The starting design is an antibody Fv that sits across a largely helical surface of the flagellar protein FlgN, touching it with loops from both the heavy chain (HC) and the light chain (LC). Every structure and binding effect described here is a computational prediction rather than a measurement.

Target: MAELERVLGAMNQINDRMLIAVRMVGEERNRQILTLRHDFATETGNLIGLLPGEKRLAARPQVFTEFQDRLAVIRRMLASHQSKWTIDDINRRRSEYLDSTRAVHGSIAEYLSWARKALRVH

Starting design: VH: QVQLVQSGAEVKKPGASVKVSCKASGYTFLNHFIHWVRQAPGQGLEWMGYILPGNGETKYAQNFQDRVTMTRDTSISTAYMELSRLRSDDTAVYYCARFAFYSISSGGKSYWGQGTTVTVSS VL: DIVMSQSPSSLSASVGDRVTITCKSSQSLYLEILERNALAWYQQKPGKSPKLLIYWASRRGSGVPDRFSGSGSGTDFTLTISSLQPEDFATYYCQQSYDAYTFGQGTKLEIK

Numbering runs sequentially along each chain, and antibody residues carry an HC or LC prefix. HC Phe33, HC Tyr50 and HC Leu52 cover a nonpolar patch formed by target Ala58, Pro61 and Phe64, with LC Tyr101 also resting on the proline. HC Asn55 reaches target Pro52 and Gly53, while HC Tyr102 lies against target Asp69. The light chain gathers around target Gln62, pairs LC Arg36 with target Glu66, and sets LC Ile33 against target Trp114, Lys117 and Ala118. Each design is compared with the parent sequence, meaning the best one up to that point.

If HC I34M is made, predicted binding is comparable to that of the start. Neither isoleucine nor methionine holds a steady contact with FlgN from this CDR-H1 position, so the exchange of one hydrophobic side chain for another probably goes unnoticed at the interface. The parent sequence is unchanged.

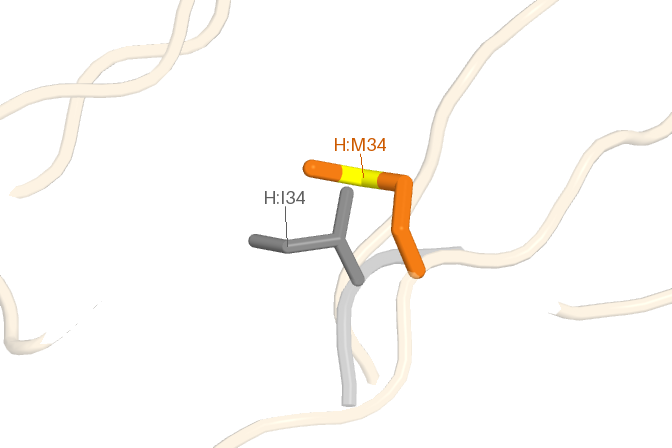
HC I34M, with the old side chain gray and the new one orange; target residues, blue in the close-ups, are too distant to appear here. Dashes in these pictures mark polar contacts in a single prediction; the description keeps to bonds found in a majority of the models.

The pair HC F33K and HC Y50F is flagged as probably binding far more loosely than the parent sequence, and is dropped. HC Phe33 normally covers target Ala58, Pro61 and Phe64, and HC Tyr50 hydrogen-bonds to the backbone of that alanine. The mutant cannot be placed reliably on FlgN, so its contacts are unknown. A charge on a nonpolar patch and a missing hydroxyl are both plausible costs, which this design cannot separate.

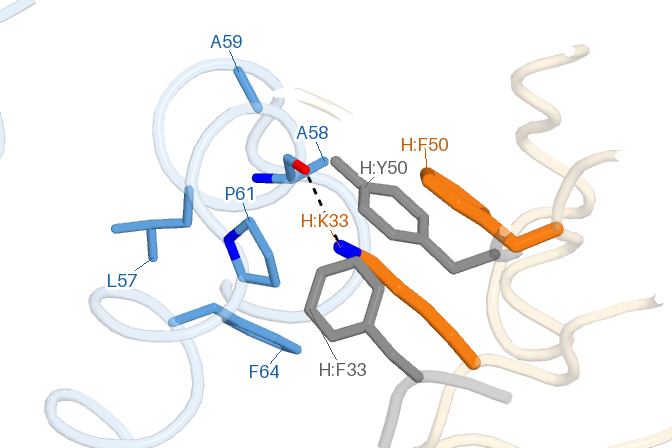
HC F33K and HC Y50F beside target Leu57, Ala58, Ala59, Pro61 and Phe64.

HC F33L together with HC F101H is predicted to weaken binding. Leucine keeps HC position 33 hydrophobic but gives up the flat ring, while histidine replaces a CDR-H3 phenylalanine that only grazes target Gln62. Again no dependable pose emerges. The first mutation disturbs the more substantial contact, but either could contribute, and neither is kept.

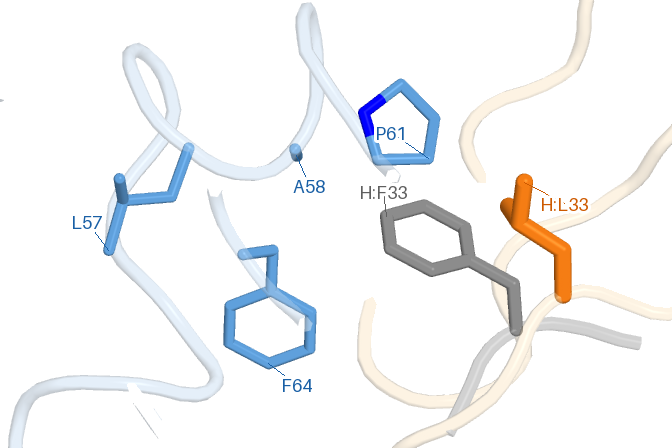
HC F33L with target Leu57, Ala58, Pro61 and Phe64.

HC F33M alone renders the antibody far less potent at binding in the model, and is discarded. With no trustworthy pose, we can only reason from the packing that phenylalanine provides. Methionine is similarly greasy but flexible, which suggests that hydrophobicity is insufficient here and that the surface around target Pro61 and Phe64 prefers a rigid, planar partner.

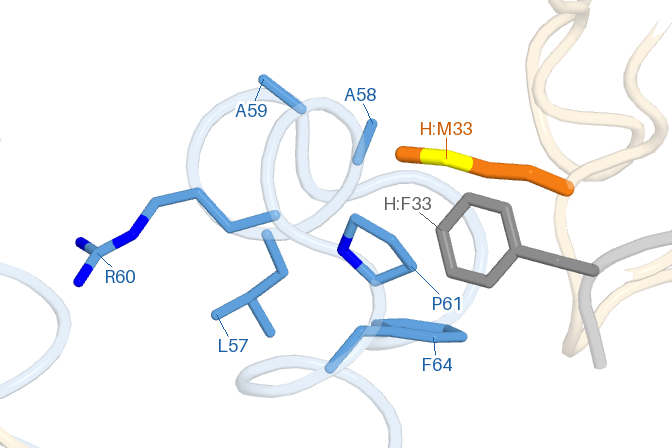
HC F33M beside target Leu57 through Pro61, and Phe64.

HC I104G, applied to the parent sequence, yields a binder predicted to be about equivalent. The CDR-H3 isoleucine brushes target Asp69, Arg70 and Val73, whereas glycine makes a backbone hydrogen bond to that aspartate. LC Arg36 also ceases to sit near the like charge of target Arg70. These small gains may offset the lost side chain and added flexibility; the isoleucine stays.

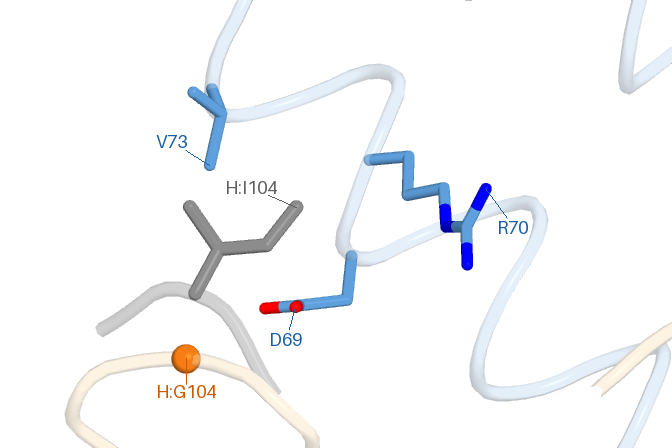
HC I104G with target Asp69, Arg70 and Val73.

Incorporating HC Y50N is expected to reduce affinity. This CDR-H2 tyrosine both leans on target Pro61 and hydrogen-bonds to the backbone of target Ala58. Asparagine has hydrogen-bonding groups but is probably too short to fill the same space, although the mutant's pose is too uncertain to confirm that. The tyrosine is retained.

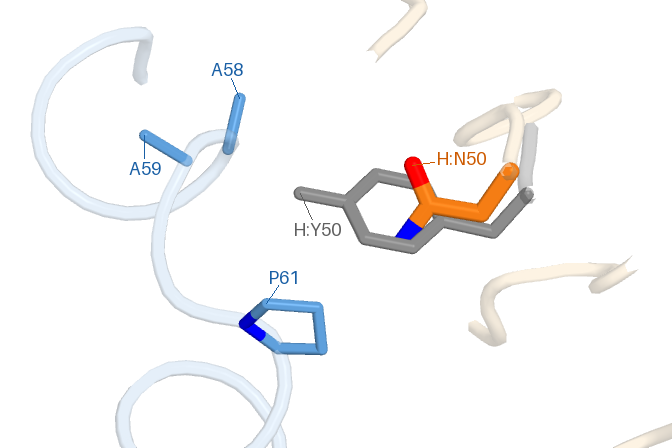
HC Y50N with target Ala58, Ala59 and Pro61.

If HC F33H and LC Y101F are made together, binding is predicted to be better. HC His33 keeps the packing against target Ala58, Pro61 and Phe64 and adds a hydrogen bond to the alanine's backbone. Meanwhile HC Tyr50 loses its own bond to that backbone, and HC Glu57 comes off target Lys55. LC Phe101 rests on target Pro61 just as the tyrosine does. Histidine's combination of a flat ring and a polar nitrogen is an attractive explanation, though the mutations are not tested separately. Both enter the parent sequence.

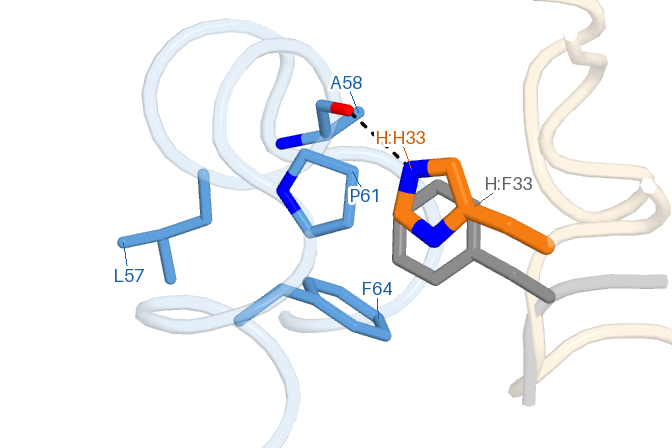
HC F33H with target Leu57, Ala58, Pro61 and Phe64.

LC S97R comes out as probably indistinguishable from the new parent sequence in modelled binding. This CDR-L3 serine now hydrogen-bonds to target Gln62 through both backbone and side chain. Arginine keeps only the packing, but LC Trp56 and LC Phe101 close in on the same glutamine, which may compensate. The mutation is not carried forward.

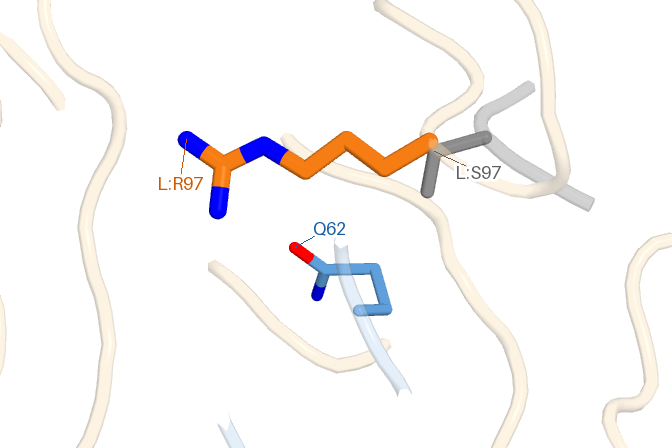
LC S97R next to target Gln62.

LC S97D with the reversion LC F101Y has no appreciable effect on predicted binding. Aspartate still touches and hydrogen-bonds to target Gln62, without serine's backbone bond, and either aromatic ring covers target Pro61. That tyrosine can return without evident cost hints that HC His33 drives the earlier gain, but the accompanying aspartate prevents a clean comparison. The parent sequence stands.

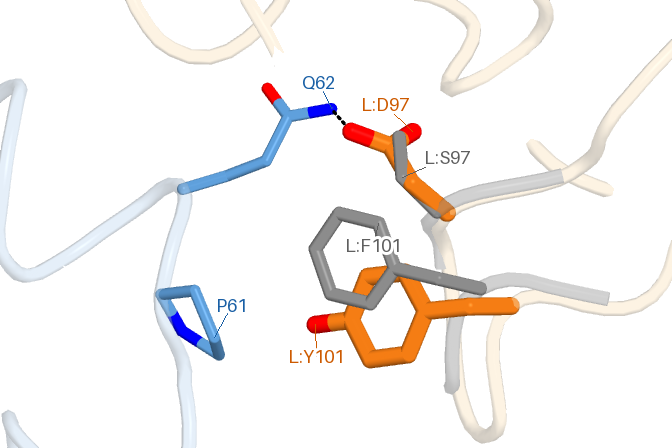
LC S97D and LC F101Y with target Pro61 and Gln62.

LC L34G renders the antibody a less potent binder in the prediction. Leucine here, in CDR-L1, lies along the helix over target Gln62, Val63 and Glu66. Glycine leaves just a glancing contact with the glutamate, and nearby LC Leu31 also loses its hold on target Gln62. The leucine seems to supply nonpolar bulk and perhaps to steady the loop, and it remains in the parent sequence.

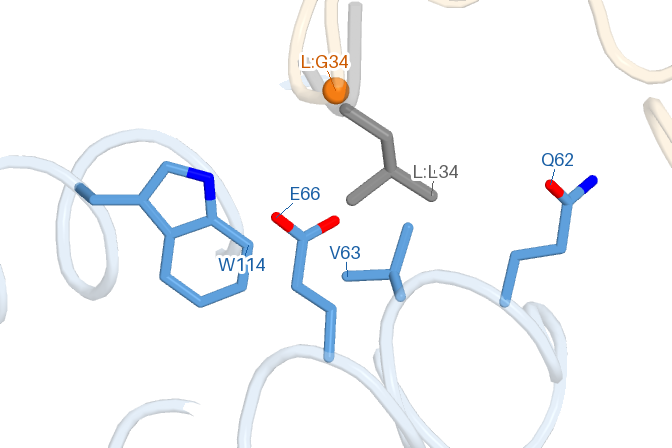
LC L34G with target Gln62, Val63, Glu66 and Trp114.

LC L34P, applied to the same parent sequence, also yields a looser predicted binder and is set aside. Proline likewise scarcely reaches target Glu66. The backbone hydrogen bond from LC Ile33 to target Trp114 disappears, as does a bond from LC Ser97 to target Gln62. New packing appears (HC Ser103 on target Asp69, LC Ile33 on target Val121, LC Trp56 on target Gln62) but apparently falls short. Since a flexible and a rigid replacement both suffer, the missing leucine side chain is the simplest shared cause.

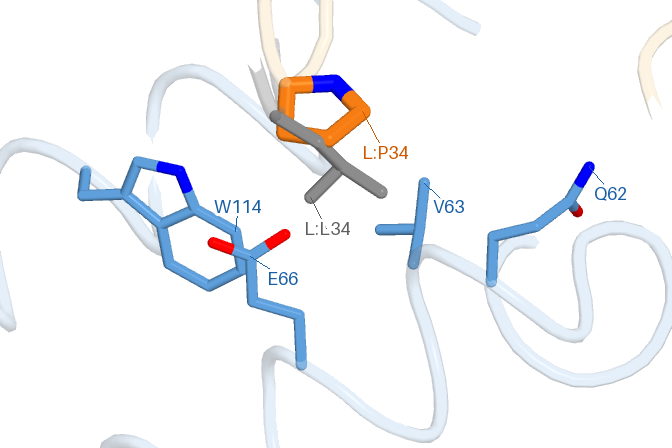
LC L34P with target Gln62, Val63, Glu66 and Trp114.

Incorporating HC L30A and LC R36Y is not expected to alter affinity much. HC Leu30 only skims target Pro52, so alanine has little to lose by making no steady contact. LC Arg36 forms a salt bridge with target Glu66 but also lies near target Arg70; tyrosine, just brushing target Gln62, removes attraction and repulsion together, and these may cancel. Elsewhere, HC Ser103 gains packing on target Asp69 and LC Ser97 loses a hydrogen bond to target Gln62. Neither mutation is adopted.

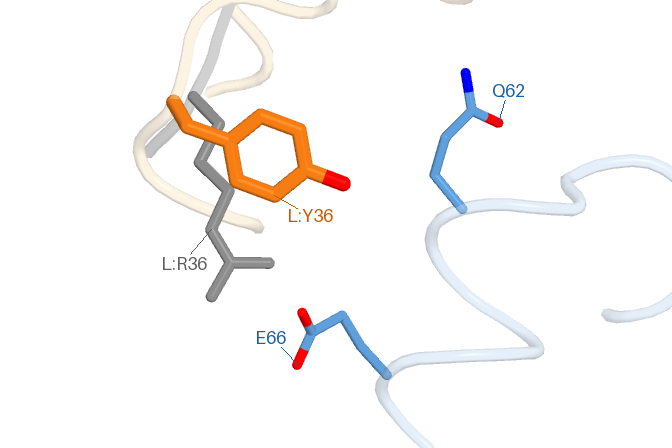
LC R36Y with target Gln62 and Glu66.

If HC Y102S is made, modelled binding improves. In the parent sequence this CDR-H3 tyrosine now lies against target Gln62 and Thr65. Serine gives up that packing and hydrogen-bonds to target Asp69, while LC Trp56 comes into contact with target Gln62. A small hydroxyl side chain plausibly suits this polar, acidic stretch of helix better than a bulky ring, and may let the neighbouring loops settle. This design becomes the parent sequence.

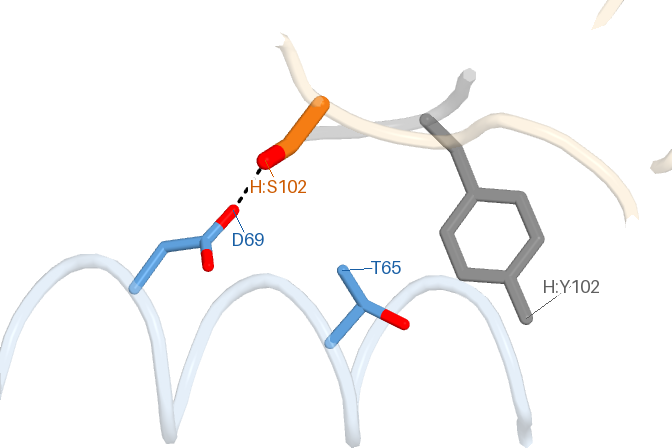
HC Y102S with target Thr65 and Asp69, the old binder superposed on the new pose.

HC L30T with HC N55S is flagged as probably tighter than that parent sequence in the calculation. Threonine, like leucine, makes only fleeting contact with target Pro52. HC Ser55 preserves the asparagine's packing on target Gly53 and adds a main-chain to main-chain hydrogen bond with target Pro52, and HC Tyr50 regains its bond to the backbone of target Ala58. The contacts point to a better-seated CDR-H2, though a contribution from threonine cannot be excluded. Both mutations are carried forward.

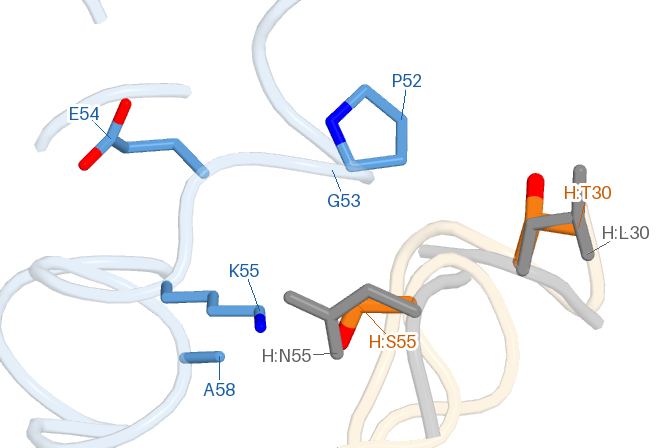
HC N55S and HC L30T beside target Pro52, Gly53, Glu54, Lys55 and Ala58.

HC H33F combined with HC L52F weakens predicted binding. HC Phe33 covers the same patch as histidine but cannot hydrogen-bond to target Ala58, and HC Phe52 adds target Pro52 to leucine's contacts with target Ala58 and Phe64. HC Ser55 leaves target Gly53, and backbone hydrogen bonds from HC Asn31 to target Gln68 and from HC Ser103 to target Glu66 are lost. In exchange, HC Phe101 meets target Thr65, HC Ser105 bonds to target Asp69, and LC Arg36 recovers its salt bridge with target Glu66. With gains and losses so mixed, the contacts do not settle which mutation is responsible, and neither is kept.

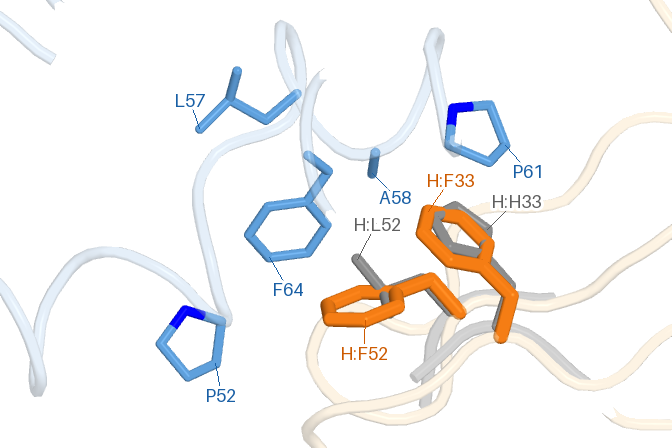
HC H33F and HC L52F with target Pro52, Leu57, Ala58, Pro61 and Phe64.

The best design of the series therefore carries HC L30T, HC F33H, HC N55S, HC Y102S and LC Y101F. It ranks far above the start in predicted binding, and its interface is modelled with confidence.

Final design: VH: QVQLVQSGAEVKKPGASVKVSCKASGYTFTNHHIHWVRQAPGQGLEWMGYILPGSGETKYAQNFQDRVTMTRDTSISTAYMELSRLRSDDTAVYYCARFAFSSISSGGKSYWGQGTTVTVSS VL: DIVMSQSPSSLSASVGDRVTITCKSSQSLYLEILERNALAWYQQKPGKSPKLLIYWASRRGSGVPDRFSGSGSGTDFTLTISSLQPEDFATYYCQQSYDAFTFGQGTKLEIK

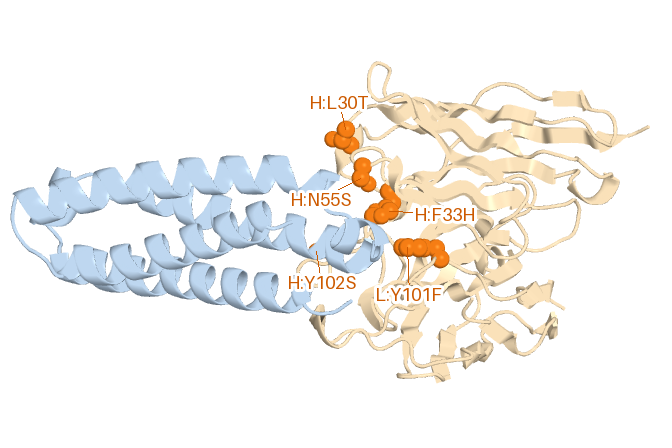
The final complex, with FlgN pale blue, the antibody pale orange and the side chains that differ from the start as orange spheres.

What the predictions favor on FlgN is, first, flat rings over target Ala58, Pro61 and Phe64. The best designs have histidine at HC 33, where it both packs and bonds to the target backbone, supported by tyrosine at HC 50, leucine at HC 52 and an aromatic residue at LC 101. Around target Gln62 and Glu66, they favor leucine's bulk at LC 34, with LC Ile33 beside it against target Trp114. Small polar residues do well on either side of this core: serine at HC 102 facing target Asp69, and serine at HC 55 near target Pro52, the latter tested only alongside HC Thr30.

The substitutions tried at HC 34, HC 104, LC 36 and LC 97 make little predicted difference, even when a salt bridge is removed. The changes to avoid are non-aromatic side chains at HC 33, shortening HC Tyr50 to asparagine, glycine or proline at LC 34, and phenylalanines at HC 33 and HC 52 together.